# Substitutions in a minibinder against UPF0125 protein JAB4_028160

The target is UPF0125 protein JAB4_028160, from Pseudomonadota.

Target sequence: MAETSMQVQVCHALPDSSFLRTLTVPAGTTIGQAVALSGLLQEMPGIDLAVNMVGIYGKKKPLDTVLHEHDRVEVYRPLQADPKEARRRRASGKPAKG

Starting binder sequence: GVDININADEGNFFFSFNYEKKDKKESYWGQIQKDGDDVDMILASDDNVSKKEQRRLQRKLKKAVKKKRSKKAIKKAIKKVLSQ

Here is the predicted structure of the unmutated complex.
Amino acid sequence: MAETSMQVQVCHALPDSSFLRTLTVPAGTTIGQAVALSGLLQEMPGIDLAVNMVGIYGKKKPLDTVLHEHDRVEVYRPLQADPKEARRRRASGKPAKG
Amino acid sequence: GVDININADEGNFFFSFNYEKKDKKESYWGQIQKDGDDVDMILASDDNVSKKEQRRLQRKLKKAVKKKRSKKAIKKAIKKVLSQ
Repeated sequence: MAETSMQVQVCHALPDSSFLRTLTVPAGTTIGQAVALSGLLQEMPGIDLAVNMVGIYGKKKPLDTVLHEHDRVEVYRPLQADPKEARRRRASGKPAKG
Repeated sequence: GVDININADEGNFFFSFNYEKKDKKESYWGQIQKDGDDVDMILASDDNVSKKEQRRLQRKLKKAVKKKRSKKAIKKAIKKVLSQ
């Protein structure tokens, strides 16, 4: 069986840590597959692709995006619209009814 | 020049750029999230960038984008830092 391969990267950064891995993957590999193959989810088990956005070179993309040679998959931190406001609400006890 | 890709989503900004300093080409990526009056910025880089250089650039960029609220303003601020 002849398989065409390509090199891609998967990365994720936190304030005190970062992940960067170069992979050789088959042509047709998607963002979601590359993330799974990279070992990122095992090394950083707080990542959840249903919550964390992903992208390529700063552009948000769906998980089923097909990758090309030299693509860098970036897994982003979860959105926190107002971290200080969220902390204040927990300290005061009750969230507003939504 | 510098190619900056930036995307905004609900007060967060995701970015990627290349930065050439002396004989080195360095690739950076990260994320900006507003934290009240402060900014929370994550910057990461290729393996060929020292952590010292990465942290120094992160401090400069964080200061430059702290009061910027739009994709356009943030991109301009990043370009200004990188042109120094």

All structures and changes in binding described here are computed predictions, not measurements.

## Step 1: Q to K at position 31

The predicted effect of this substitution on affinity is strongly detrimental. In the binder's third strand, Q31 lies against target R77 and hydrogen-bonds to its backbone. With lysine, the binder cannot be placed reliably. A positive charge beside that arginine is a plausible cause, and the starting design stays.

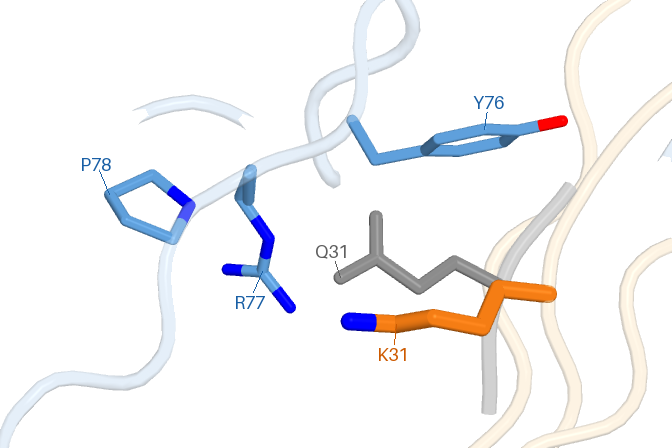
Q to K at position 31, with the old side chain in gray, the new one in orange and target Y76, R77 and P78 in blue. Dashes in these pictures mark polar contacts in a single prediction; the text follows the consensus of the predictions, so the two can differ.

## Step 2: E to Y at position 10 and K to E at position 51

The modelled interface is likely worse than that of the starting design. Binder loop residue E10 only grazes target L79, and K51, in the binder's first helix, has no steady partner. Those sparse contacts do not explain why the binding arrangement becomes uncertain. Both substitutions are dropped.

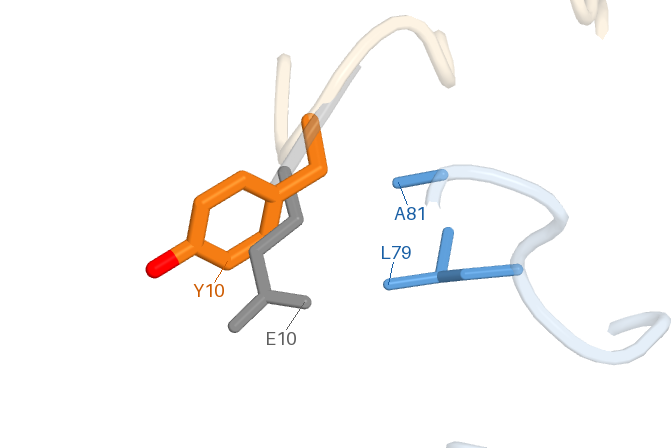
E to Y at position 10, shown with target L79 and A81.

## Step 3: D to L at position 35

In the prediction, this mutant looks like a wash. Binder D35 rests on target P83, whereas leucine finds no lasting contact. Elsewhere, binder Q33 gains contact with target L79 while binder S16 loses its hydrogen bond to target R72. These changes may offset each other, and D35 stays.

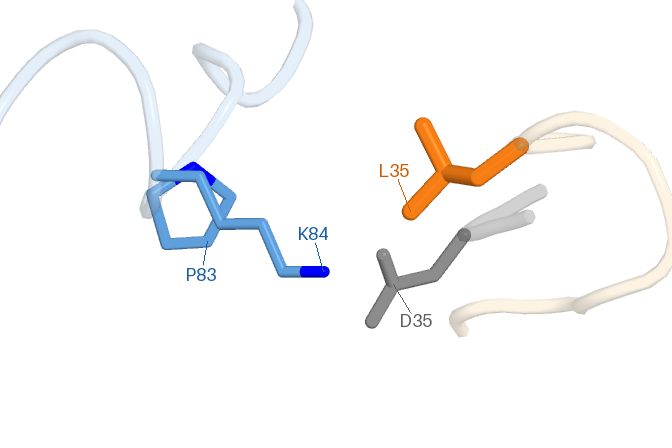
D to L at position 35, shown with target P83 and K84.

## Step 4: Q to H at position 31 and I to P at position 42

The expected outcome for engagement of the target is a loss. I42, in the binder's fourth strand, nestles among target A13, L14, P15 and R77. Proline lacks the backbone NH used in strand pairing, and histidine may not reproduce the hydrogen bond from binder Q31 to target R77. Either could explain the poorly defined complex, and neither is kept.

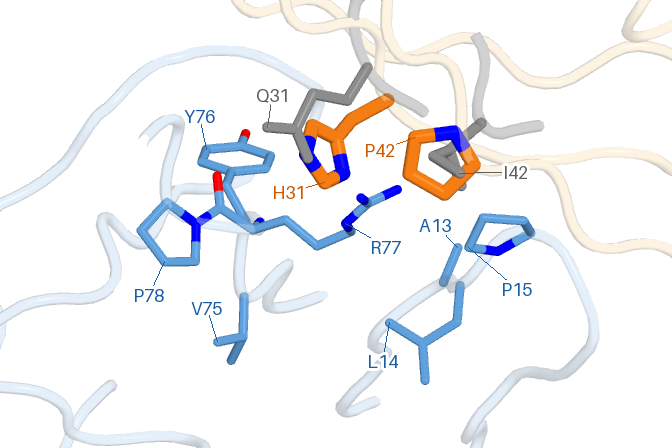
Q to H at position 31 and I to P at position 42, with target A13, L14, P15, Y76 and R77.

## Step 5: S to I at position 16 and Q to R at position 31

With these substitutions, predicted binding weakens sharply. S16, in the binder's second strand, touches target Y57 and hydrogen-bonds to target R72. Isoleucine has no hydroxyl for that bond, while arginine again brings positive charge toward target R77. No dependable arrangement emerges, and the pair is discarded with its effects unseparated.

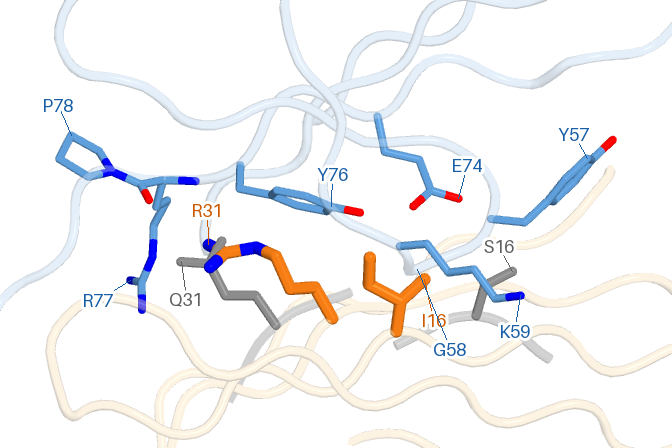
S to I at position 16 and Q to R at position 31, overlaid on the earlier pose with target Y57, E74, Y76 and R77.

## Step 6: W to T at position 29 and Q to I at position 31

When this pair enters the best design so far, modelled binding is greatly weakened. Binder W29 spreads its ring over target C11, R72 and E74, a surface threonine is probably too small to cover. Isoleucine's side chain cannot hydrogen-bond to target R77 as glutamine's does. The binder's placement becomes doubtful, and both original residues remain.

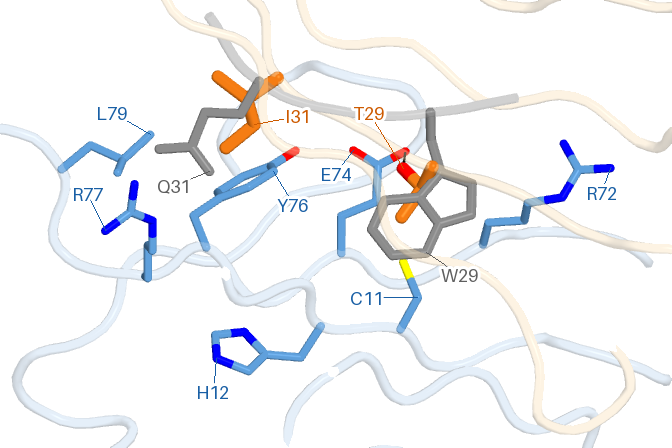
W to T at position 29 and Q to I at position 31, with target C11, R72, E74 and R77.

## Step 7: A to P at position 44

The computed effect on affinity is detrimental. Binder A44 makes only light contact with target A13 and S18, yet the proline variant has no clear docking position. Proline may distort the fourth strand, which also carries binder I42. Alanine is retained.

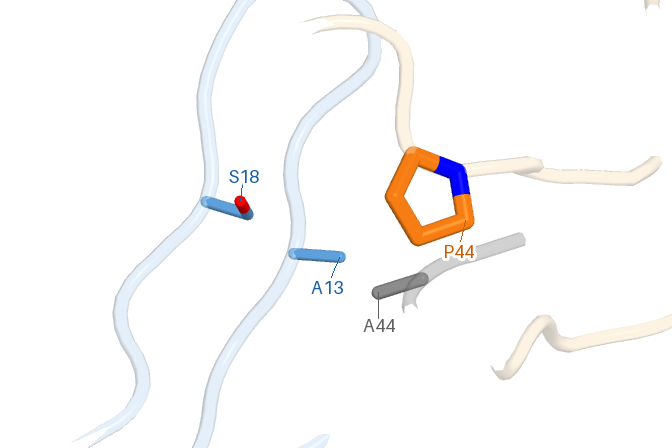
A to P at position 44, shown with target A13 and S18.

## Step 8: N to Q at position 12

The predicted interface is likely better than that of the best design so far. Both amides sit against target L79, but glutamine is one methylene longer and may fit the leucine more comfortably. Binder Q33 also gains contact with target L79, and binder D40 with target P83. Q12 is carried forward.

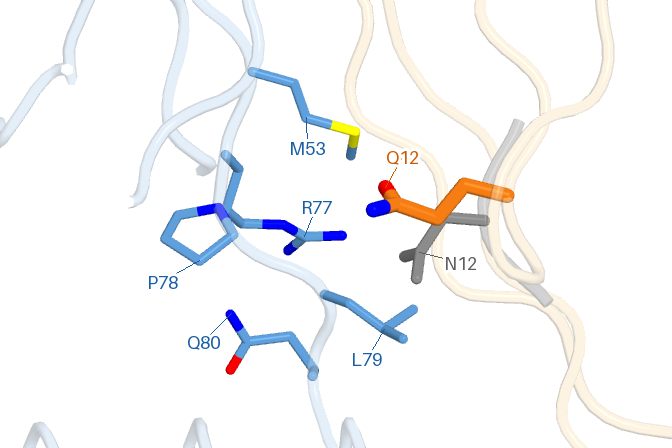
N to Q at position 12, shown with target M53, R77, P78, L79 and Q80.

## Step 9: Q to F at position 12

Frankly, this mutant looks like a large step backward in the model. Phenylalanine might seem a natural partner for target L79, which binder Q12 touches, but no credible complex results. The site may accept a slim, polar amide more readily than a bulky ring. Q12 stays.

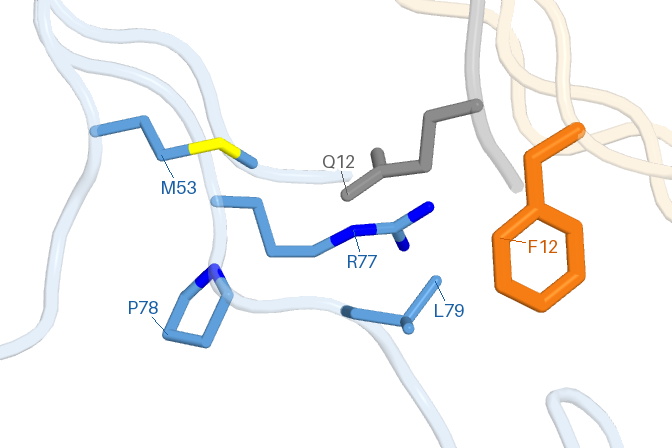
Q to F at position 12, overlaid on the earlier pose with target M53, R77, P78 and L79.

## Step 10: F to Q at position 15

The predicted outcome for target engagement is a heavy loss. Binder F15 merely brushes target G58, so direct contact does not explain why glutamine leaves the docking unresolved. Side chains alternate sides along a strand, and because binder F14 and S16 face the target, F15 probably supports the binder's own core. It is retained.

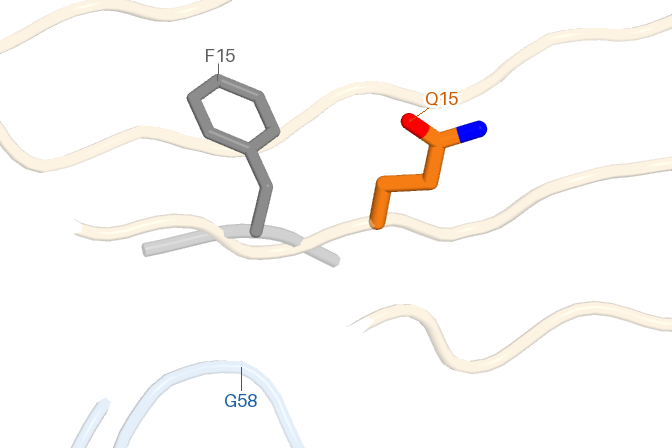
F to Q at position 15, overlaid on the earlier pose with target G58.

## Step 11: S to Y at position 27

With tyrosine here, binding is expected to weaken severely. Binder S27 hydrogen-bonds to target R72 from the third strand. Tyrosine also has a hydroxyl, but holds it much farther out, on a ring that may crowd the arginine. The variant cannot be positioned with confidence, so serine remains.

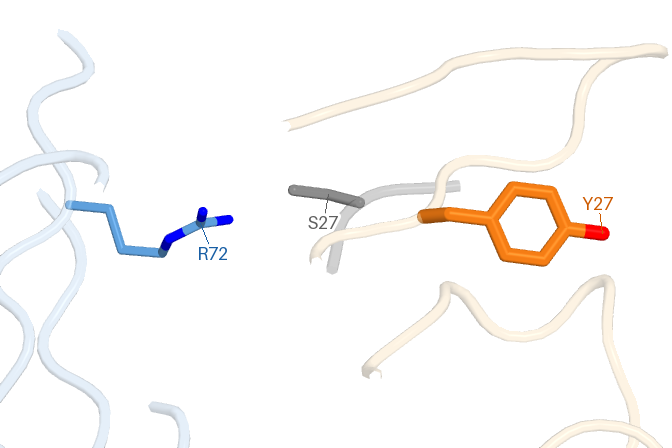
S to Y at position 27, overlaid on the earlier pose with target R72.

## Step 12: E to P at position 10 and Y to I at position 28

When these substitutions are introduced, predicted binding is much weakened. In the best design so far, binder E10 and Y28 only skim target L79 and R72, respectively. The variant's uncertain placement may therefore reflect the binder's own shape, with proline restricting the loop or isoleucine removing aromatic support from the fold. Neither is kept.

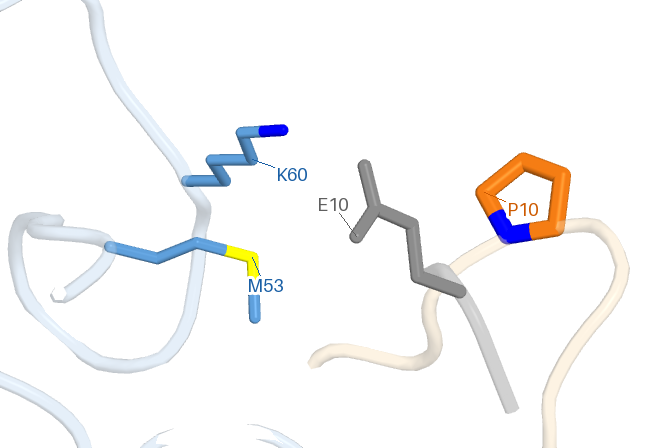
E to P at position 10, overlaid on the earlier pose with target M53 and K60.

## Step 13: W to F at position 29

The expected effect on affinity is detrimental. Binder W29 now covers target C11, L20, R72 and E74. Phenylalanine keeps C11 and E74 but trades the others for target A13 and Y76. Binder N5 gains contact with target Y57, and binder S16 and N18 gain hydrogen bonds to target E74 and R72, respectively. These apparently fail to make up for the smaller ring, and W29 stays.

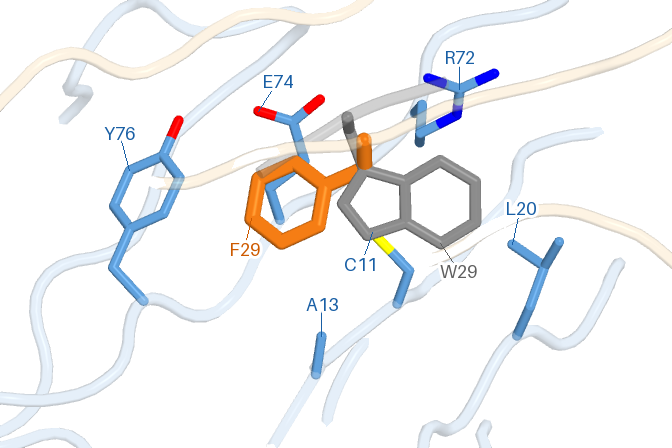
W to F at position 29, shown with target C11, A13, L20, R72, E74 and Y76.

## Step 14: N to D at position 7 and D to E at position 46

The computed interface is likely better than that of the best design so far. In the binder's first strand, N7 hydrogen-bonds to the backbone of target G58 and leans on target K59. D7 keeps the K59 contact, pairs backbone to backbone with G58 and adds a hydrogen bond to the backbone of target K60.

Binder loop residue D46 scarcely reaches target L20, whereas the longer E46 forms a salt bridge with target R72. Binder N5 gains contact with target K59, while binder D35 and D40 leave target P83, and D35 moves away from the like charge of target D82. Both new acids plausibly suit their basic surroundings, but neither can be credited alone. Both are carried forward.

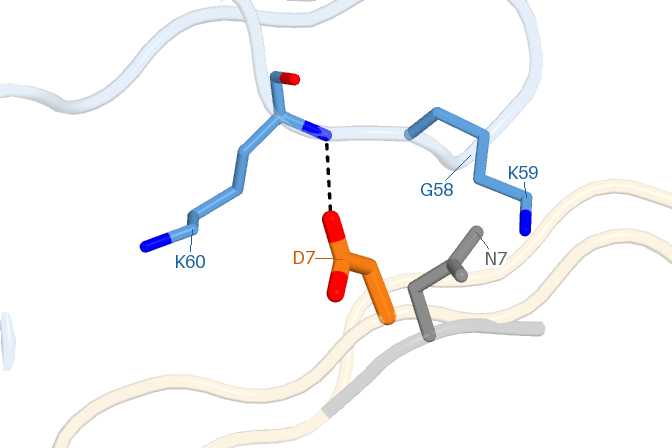
N to D at position 7, shown with target G58, K59 and K60.

## Step 15: W to E at position 29

This mutant looks like a major setback in the prediction. Glutamate gives up the broad ring that lies across target C11, L20, R72 and E74, and no trustworthy complex is found. Although an acid could pair with R72, it probably suits nonpolar L20 and acidic E74 poorly. Tryptophan remains.

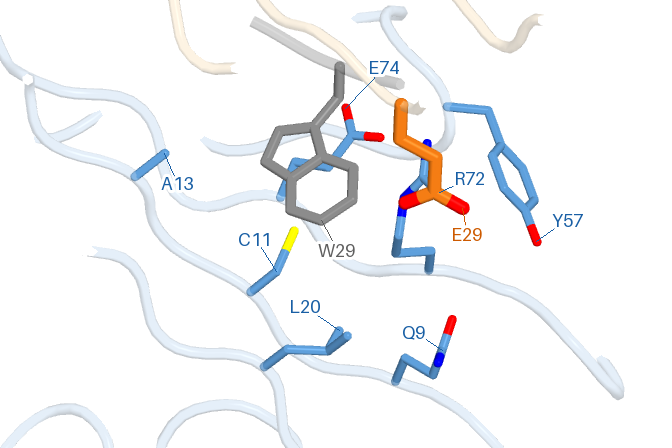
W to E at position 29, overlaid on the earlier pose with target C11, L20, R72 and E74.

## Step 16: Q to S at position 31 and D to E at position 40

The modelled outcome for engagement is essentially no change. Serine loses the contacts of binder Q31 with target Y76 and R77, while binder E40 preserves the salt bridge that D40 makes with R77. Binder Q12 gains a hydrogen bond to the R77 backbone, and binder D35 a salt bridge with target R87, which may compensate. Q31 thus appears replaceable in this setting, but the pair is not adopted.

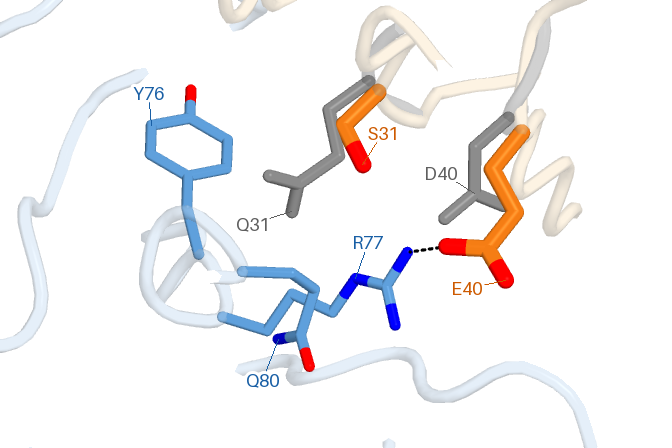
Q to S at position 31 and D to E at position 40, with target Y76, R77 and Q80.

## Step 17: Y to D at position 28

With aspartate here, computed binding weakens greatly. Binder Y28 has only marginal contact with target R72, too little to explain why the complex becomes ill-defined. Lying between binder S27 and W29, it probably points toward the binder's interior, where a charge would be costly. Y28 is kept.

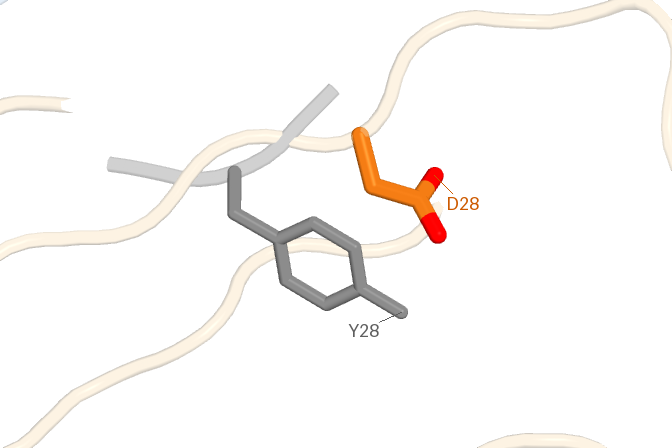
Y to D at position 28, overlaid on the earlier pose, with no target residue near enough to draw.

## Step 18: D to I at position 40

When isoleucine enters the best design so far, predicted binding is improved. The salt bridge from binder D40 to target R77 disappears, and I40 only lightly touches target P15 and R77. However, binder Q33 leaves target Q80 and hydrogen-bonds to both the backbone and side chain of R77, while the backbone of binder A8 gains a hydrogen bond to target K60. The benefit may be indirect, with isoleucine favoring the strand conformation and freeing R77 for another partner. I40 is carried forward.

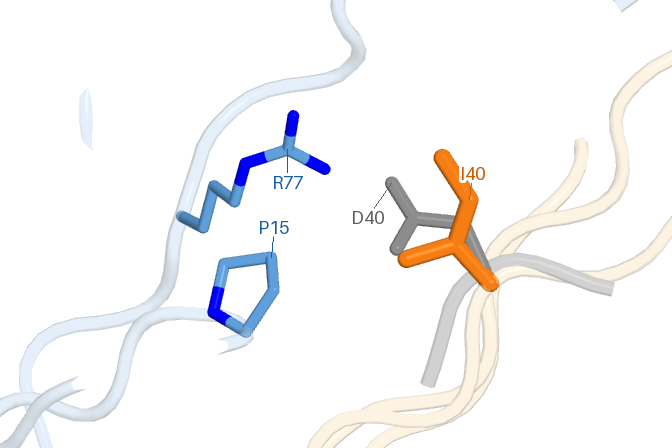
D to I at position 40, with the old binder overlaid on the new pose beside target P15 and R77.

## Step 19: E to G at position 10

The predicted effect on affinity is detrimental. Glutamate and glycine both make only glancing contact with target L79, but the backbone hydrogen bond between binder A8 and target K60 is lost. Glycine may loosen the loop. Since the variants carrying tyrosine or proline here also fare worse, albeit alongside other substitutions, glutamate itself may help. E10 stays.

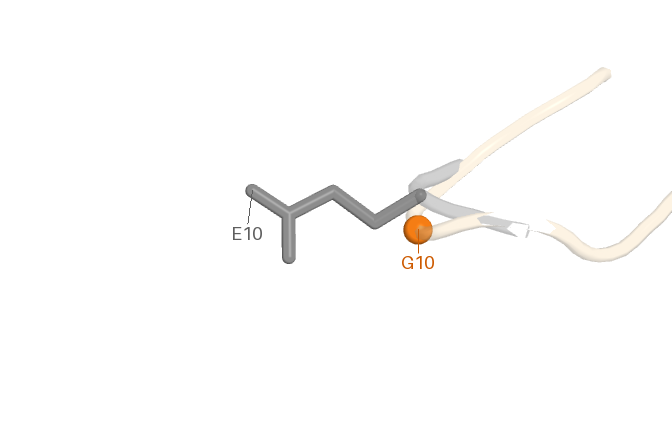
E to G at position 10, with no target residue near enough to draw.

## The resulting design

The best design overall comes from step 18 and is predicted to bind far better than the start, with a confidently modelled interface. It carries N to D at position 7, N to Q at position 12, D to I at position 40 and D to E at position 46.

Final binder sequence: GVDINIDADEGQFFFSFNYEKKDKKESYWGQIQKDGDDVIMILASEDNVSKKEQRRLQRKLKKAVKKKRSKKAIKKAIKKVLSQ

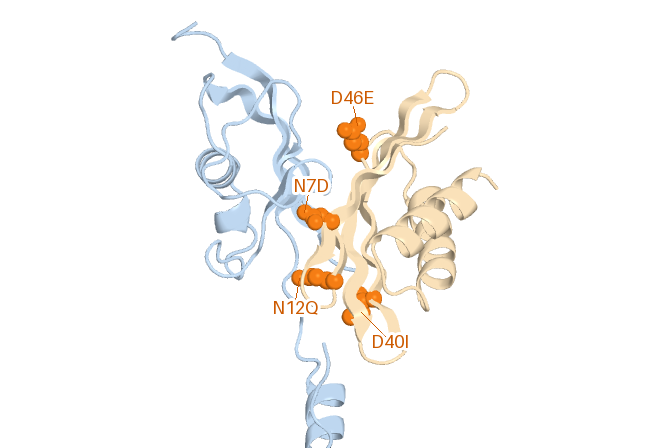
The whole final complex, with the target in pale blue, the binder in pale orange and side chains that differ from the start as orange spheres.

## What this target wants from a binder

The predictions favor a sheet with large nonpolar side chains at its center. Binder position 29 does best with tryptophan over target C11, L20, R72 and E74. Binder F14 meets target M53, K60 and Y76, and binder I42 meets target A13, L14, P15 and R77, although no step isolates either residue's contribution.

Around that center, the predictions favor well-placed polar groups. Binder residues 5 to 9, including the acids D7 and D9, run along target Y57 to K60. The binder's small S16 and S27 and its longer, acidic E46 engage target R72. Glutamines at binder positions 12, 31 and 33 serve target Y76 to L79, and binder D35 and R55 form salt bridges with target R89 and D16, respectively. Charge pairing is not always preferred, since isoleucine outperforms a salt-bridging aspartate at binder position 40.

On the binder, the predictions argue against positive charge at position 31, bulky rings at 12 or 27, smaller residues at 29, proline in the fourth strand and glycine at 10. They also favor keeping the aromatic F15 and Y28, which hardly contact the target but probably hold the binding surface in shape.